The target is a HEPN domain-containing protein from Archaea.

Target sequence: MDIEECYSKGFIRKTSIDKELMKSLVKMSESKIIAINSAKIDEITISAYVSMAYDALREILEAICIGKGYKVTSHQCIGELLKTITLNFEYVEFDRMRYIRNGINYYGKEIDLEQGKELLQKILALRVKIKERELKN

Starting nanobody, numbered sequentially along the chain: QVQLQESGGGLVQPGGSLRLSCAASGSISSLSRMGWYRQPPGKQREWVATIFRNGIAVYADSVKGRFAISRDNAKNTVYLQMNDLKPEDTAVYYCNASDLSSSSWGQGTQVTVSS

Backbone model:
Amino acid sequence: MDIEECYSKGFIRKTSIDKELMKSLVKMSESKIIAINSAKIDEITISAYVSMAYDALREILEAICIGKGYKVTSHQCIGELLKTITLNFEYVEFDRMRYIRNGINYYGKEIDLEQGKELLQKILALRVKIKERELKN
Amino acid sequence: QVQLQESGGGLVQPGGSLRLSCAASGSISSLSRMGWYRQPPGKQREWVATIFRNGIAVYADSVKGRFAISRDNAKNTVYLQMNDLKPEDTAVYYCNASDLSSSSWGQGTQVTVSS
């Protein structure tokens, strides 16, 4: 799905800037990070925490979209929009994370503990990097 | 909210190593995140590394494989081991501790990588 299809299907809409929603999304993202920090990560829990870390990243990305005046209702369209409206957005890395997370959540794919730990670290690092670059507070 | 003080900066040749320390005024065992940031000359502060309470460490791409963050709860200290230093690592390095609603910053320690 490309950016034009995202608009035509109504997954991206221009809106007024909702600063309270931005703050709420950042707070929800931080709450997930706190939960991950307290986690016992093992073979049983790794898939759940990978999914939670992805959601924490997505909430930061959604907050960025709102701060630029866009409401986006599709995870794929968040990526397409940010690729279009920001410089050097890590589109390929984000799209791969989304694909893997969908495999876990919708297709029952298992993730190896060590591969899951690597992915978890990559998601957390990307989230910090993007938050620091785009939301600077 | 803890008070933070960095030390261990200095002048080093390219390829050299330094170990930065960040001493906290109180217990760090319950803090969700501690990290290092740096401000290169004439540039904005940029993220370097984060260590979570559960021991997970994450790094900026520019330092991954060369830097290692660690913590010693008995000494209330966070460390940044910096290896294979390059001129572009020259910056003031800041320690940060954060939770849901607040963050604390140290005063900074200068690292200069020059021949």

All structures and binding effects here are computed, not measured.

## Candidate 1

We begin with F52A/S98K/S101L, which is predicted to be a better binder than the starting design. In CDR2, F52 lies against target I33, N37 and L124, whereas alanine reaches only N37. Around it, binder R33 now meets target I33, and binder N54 gains hydrogen bonds to the target backbone at N37 and A39, although binder W47 and I56 lose some packing.

In CDR3, L101 finds target K27, while K98 makes no lasting contact. Removing the ring may let CDR2 settle closer, but we cannot credit any one mutation. All three carry forward into our reference, the best design so far.

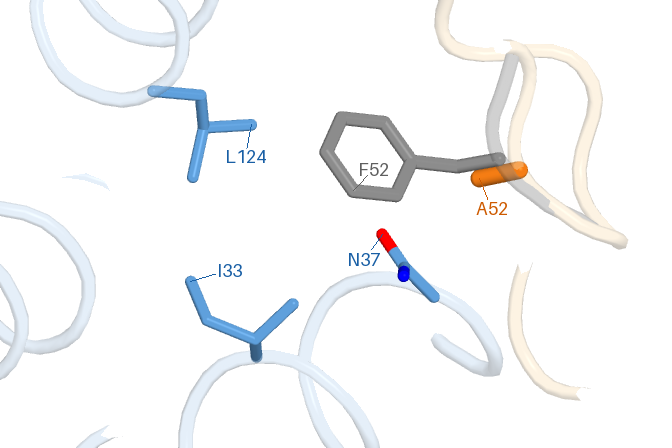
F52A beside target I33, N37 and L124, with the old side chain gray, the new one orange and target residues blue. Only one of the repeated predictions is pictured each time, with dashes for its possible hydrogen bonds; the text goes by what most predictions agree on, which may be fewer bonds.

## Candidate 2

With N54Y/Y59K in place, predicted binding falls sharply. In the reference, N54 hydrogen-bonds to the target backbone at I36, N37 and A39, while Y59 only grazes target A125. The variant cannot be placed reliably on the target. Losing the asparagine's bonds is a plausible cause, though Y59K may contribute.

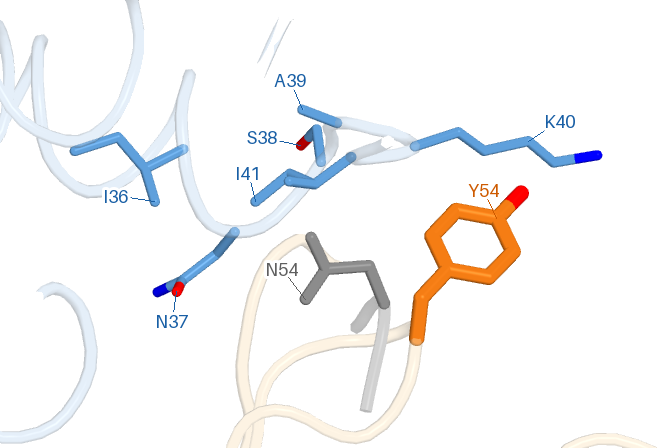
N54Y beside the target stretch from I36 to I41.

## Candidate 3

With S32I/L100P/L101F, the computed affinity drops steeply. Binder position 32 loses target I34, position 101 loses target K27, and P100 keeps target I34 but gives up E30. The backbone-to-backbone hydrogen bond between binder N54 and target N37 also disappears. All three binding loops lose something, and we cannot single out a mutation.

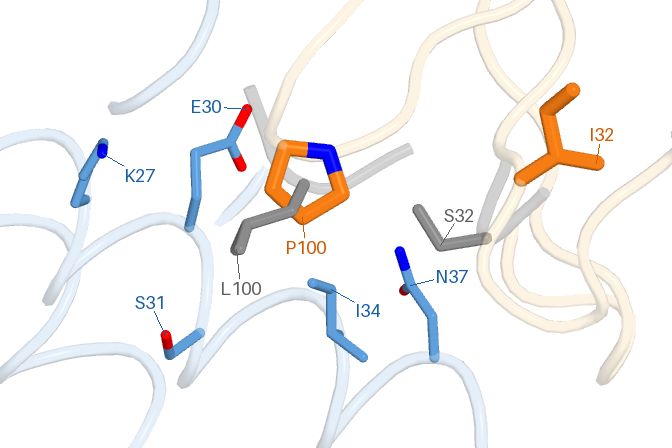
L100P and S32I with target K27, E30, S31, I34 and N37.

## Candidate 4

Applied to the reference, L100R/L101Y is predicted to be neutral for binding. R100 still rests on target I34 but loses E30, forming no salt bridge despite their opposite charges. Y101 only brushes target K27. These CDR3 contacts seem to matter little, and we keep the reference.

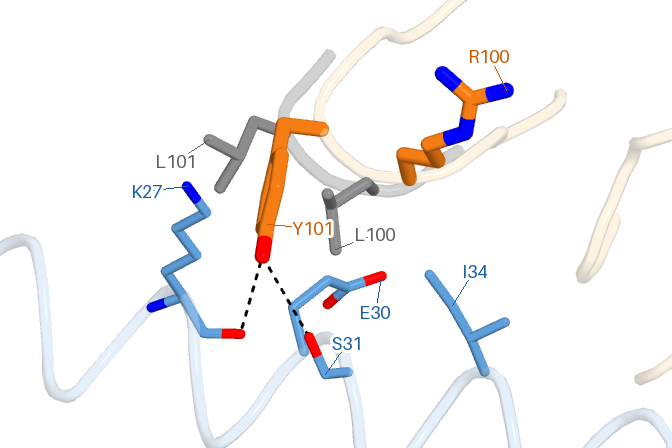
L100R/L101Y facing target K27, E30, S31 and I34.

## Candidate 5

The N54S/I56L/V58T variant is modelled as a far worse binder than the reference. It has no dependable bound structure, so we reason from the old contacts. Serine may be too short to reproduce N54's bonds to the target backbone, and threonine puts a hydroxyl where V58 sits against target Q121 and A125. The effect of I56L cannot be separated from these.

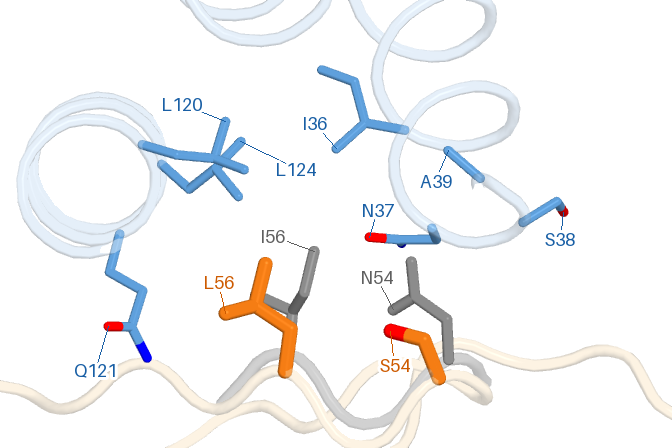
N54S and I56L laid onto the reference pose, near target I36 to A39, L120, Q121 and L124.

## Candidate 6

With N54D/L101F in place, predicted binding falls a long way. No convincing arrangement of the complex emerges. Aspartate has nearly asparagine's shape, but its charged side chain cannot donate hydrogen bonds to backbone carbonyls. That could explain the loss, although L101, which touches target K27, changes too.

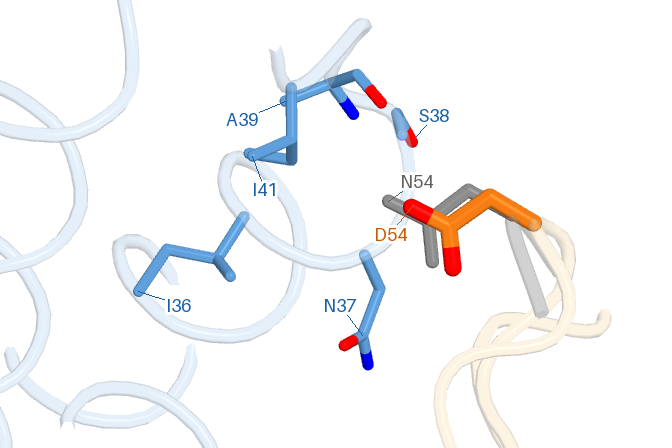
N54D overlaid on the reference pose, beside target I36 to A39 and I41.

## Candidate 7

With A52V alone, the expected affinity falls sharply. Alanine sits against target N37, and with valine the binder's placement becomes uncertain. Size cannot be the whole story, since the starting design accommodates phenylalanine. Perhaps valine's branching, right beside the backbone, crowds this spot.

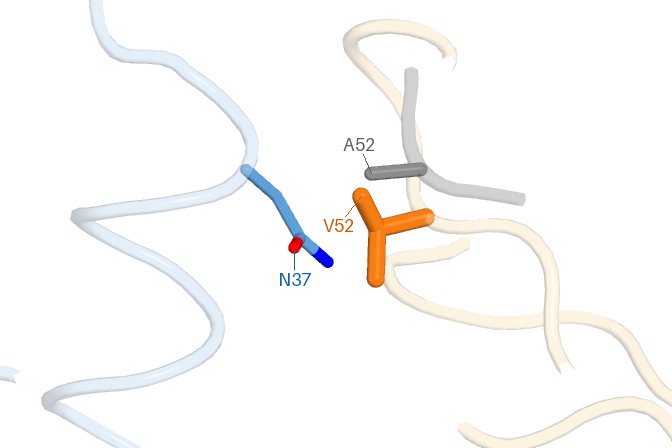
A52V next to target N37.

## Candidate 8

N54L is predicted to be highly detrimental to binding. Here we see position 54 changed alone, and the variant has no trustworthy fit to the target. Leucine is roughly asparagine's size but lacks its amide, which suggests that hydrogen bonding to the target backbone matters more than filling the space.

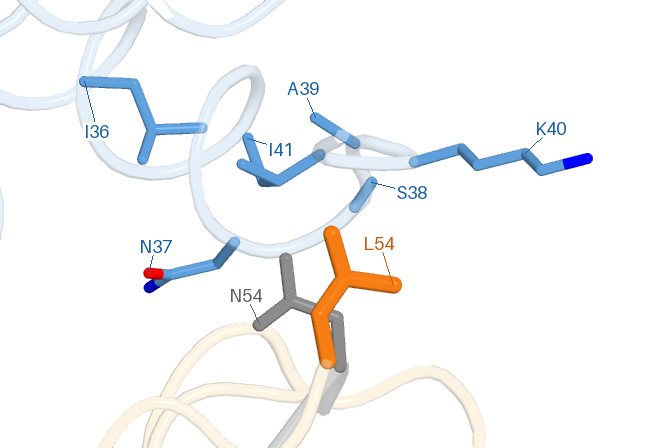
N54L laid onto the reference pose, along target I36 to I41.

## Candidate 9

The S32N/I56L variant is predicted to bind better than the reference. In CDR1, S32 simply rests on target I34. The longer asparagine keeps that contact, hydrogen-bonds to the I34 backbone, and both touches and hydrogen-bonds to target N37.

Meanwhile, where I56 only skims the surface, leucine settles against target L120, Q121 and L124, perhaps because it branches farther out. Either mutation could supply the gain, and both enter the new reference.

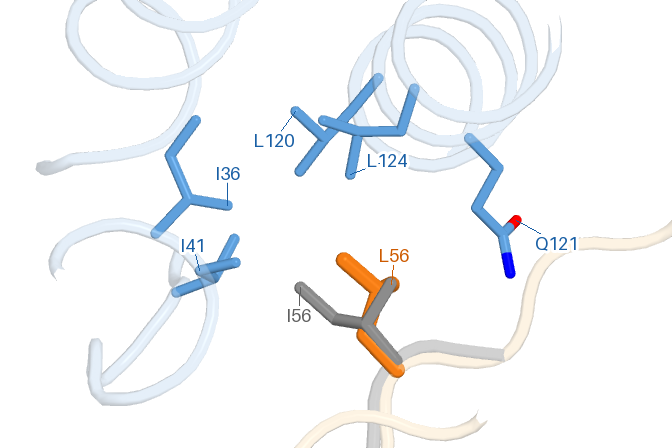
I56L among target I36, I41, L120, Q121 and L124.

## Candidate 10

With N54H/K98Y in place, modelled binding falls steeply. We get no reliable picture of the new contacts. In the reference, K98 hardly reaches target E132, while N54 is closely engaged, so histidine is the likelier cause. Its ring can form hydrogen bonds, but probably not with asparagine's geometry.

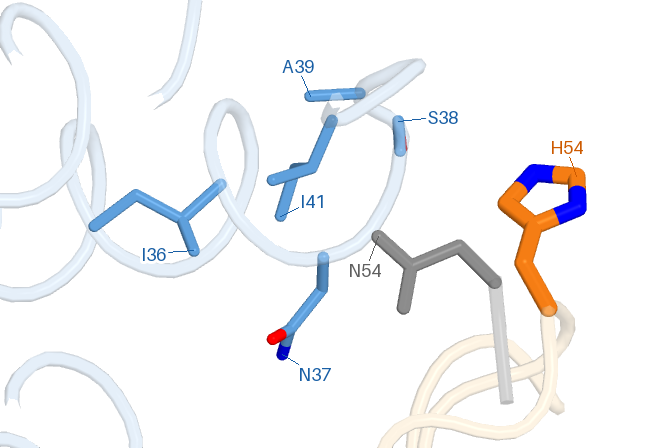
N54H superimposed on the reference pose, near target I36 to A39 and I41.

## Candidate 11

With L100G, the predicted affinity stays about where it was. L100 leans on target E30, whereas glycine makes only glancing contact with target E30 and I34. Removing the whole side chain costs little, so it probably contributes little. The reference stands.

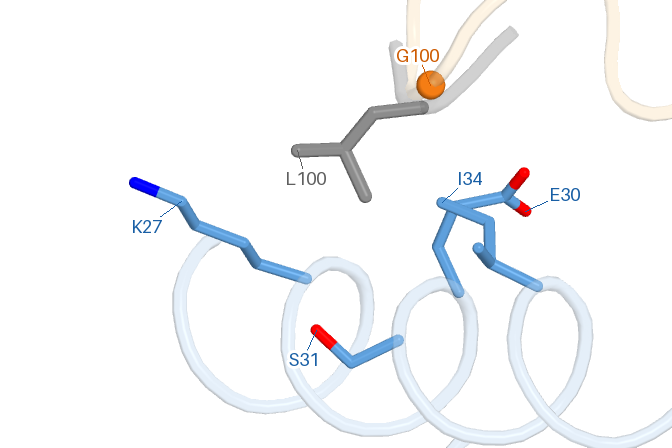
L100G opposite target K27, E30, S31 and I34.

## Candidate 12

R33Y/V58L is predicted to be detrimental to binding. R33 forms a salt bridge with target E30 and lies against target I33. Tyrosine touches and hydrogen-bonds to E30, but loses the charge pairing and the I33 contact.

L58 keeps target Q121 and trades A125 for L124, while binder L56 loses target L120. Either the missing salt bridge or the shifted packing could be responsible.

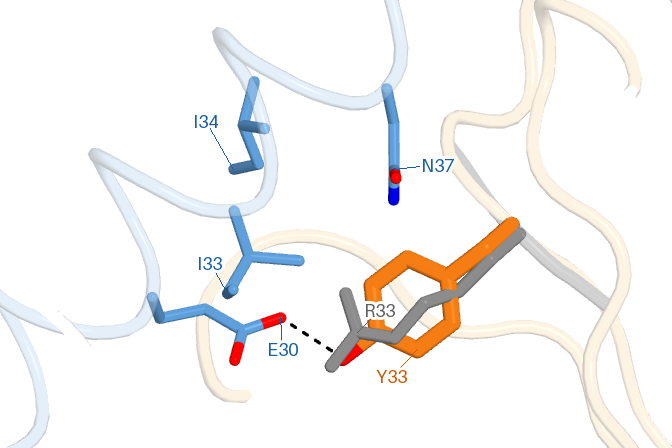
R33Y with target E30, I33, I34 and N37.

## Candidate 13

The A52Y/L56I variant is computed to be a far worse binder than the reference. Tyrosine reaches beyond target N37 to I33 and L124, but I56 keeps only target L120. Binder N32 also loses its hydrogen bonds to target I34 and N37, and binder N54 loses a bond to the N37 backbone. The ring may gain packing at the expense of its neighbours' polar contacts, though L56I could share the blame.

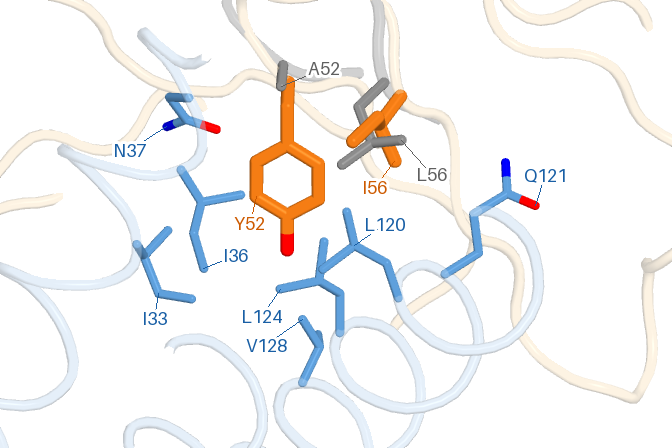
A52Y/L56I among target residues including I33, N37, L120, Q121 and L124.

## Candidate 14

With only N54S in place, predicted binding falls sharply. Serine still hydrogen-bonds to the target backbone at N37, but no longer at I36 or A39. Nearby, binder V58 gains target L124 and binder L56 loses target L120. A short hydroxyl apparently cannot span the stretch that the amide holds.

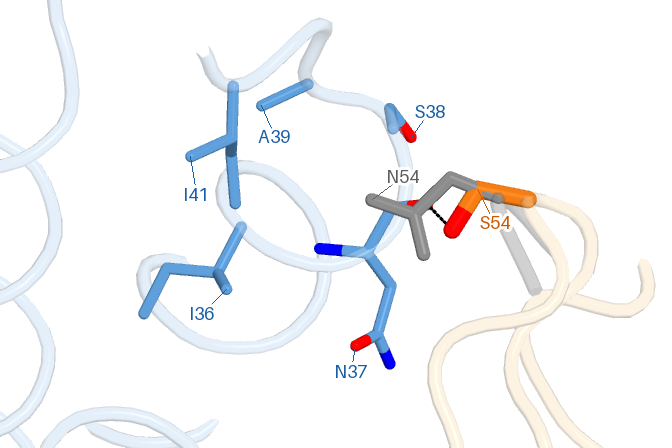
N54S beside target I36 to A39 and I41.

## Candidate 15

With L100Q, the computed affinity is essentially unchanged. Glutamine exchanges leucine's packing against target E30 for a hydrogen bond to target S31. This again suggests a tolerant position, and the reference keeps its leucine.

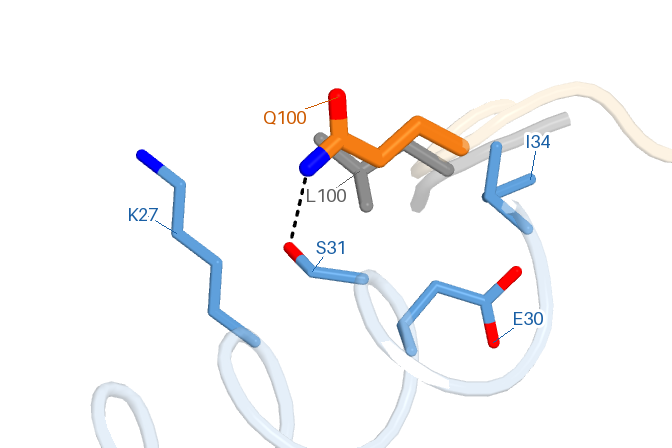
L100Q near target K27, E30, S31 and I34.

## Candidate 16

Applied to the reference, V58I is predicted to be beneficial for binding. Isoleucine keeps valine's contacts with target Q121 and A125 and adds L124, although binder Y37 loses its hydrogen bond to target E132.

Recall that leucine at this position reaches L124 but lets go of A125. Isoleucine probably fits because it preserves valine's branching while extending by a carbon. V58I joins the reference.

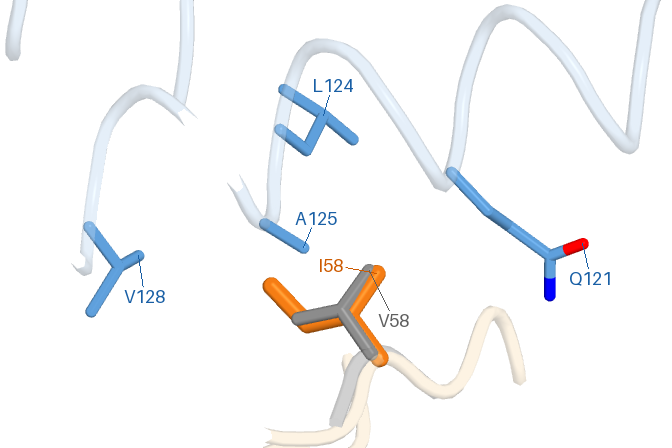
V58I facing target Q121, L124, A125 and V128.

## Candidate 17

The N32Y variant is predicted to be a worse binder than the reference. Tyrosine still lies on target I34, but loses the hydrogen bond to its backbone and the contacts with target N37. Binder R33 also slips off target I33. A compact amide seems to suit this site better than a ring, so we keep N32.

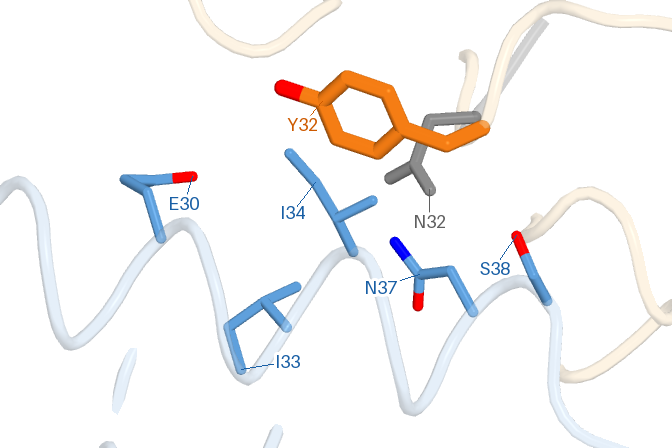
N32Y with target E30, I33, I34, N37 and S38.

## What this target wants

The best design overall is candidate 16, which carries S32N/F52A/I56L/V58I/S98K/S101L. It is predicted to bind far better than the starting nanobody, and its interface is modelled with confidence.

Final sequence: QVQLQESGGGLVQPGGSLRLSCAASGSISSLNRMGWYRQPPGKQREWVATIARNGLAIYADSVKGRFAISRDNAKNTVYLQMNDLKPEDTAVYYCNAKDLLSSSWGQGTQVTVSS

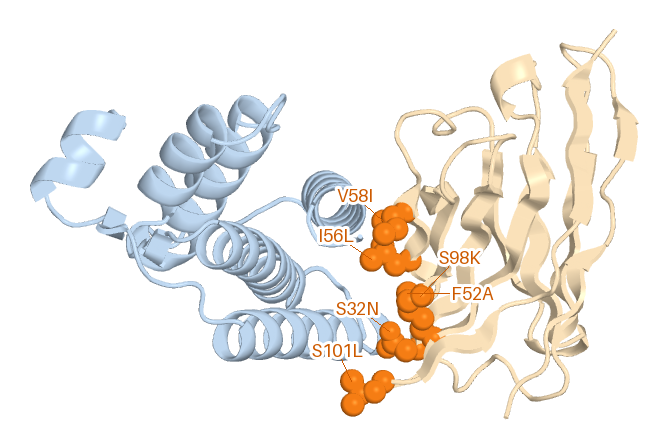
The final complex, with the target pale blue, the binder pale orange and side chains that differ from the start as orange spheres.

So what do the predictions favor? Around target I34 to A39, they favor precise hydrogen bonding, much of it to backbone. Asparagine at binder position 54 is the clearest preference, since every candidate that replaces it fares far worse. Asparagine also suits position 32, and alanine at 52 appears to leave both room to engage target N37. Alongside them, binder R33 supplies a positive charge for target E30.

On the target helix running through L120 to K129, they favor well-shaped hydrophobic side chains: leucine at binder position 56 and isoleucine at 58. Binder W47 adds packing against target A125 and V128, the backbone of binder A57 hydrogen-bonds to target Q121, and binder D61 pairs with target K129, though no candidate tests these three.

CDR3 appears to carry less, with glycine, glutamine and leucine about equal at position 100. The predictions argue against replacing N54, putting valine at 52 or putting tyrosine at 32. Less certainly, because the evidence comes from combined mutations, they also discourage an aromatic ring at 52 and removing the charge at 33.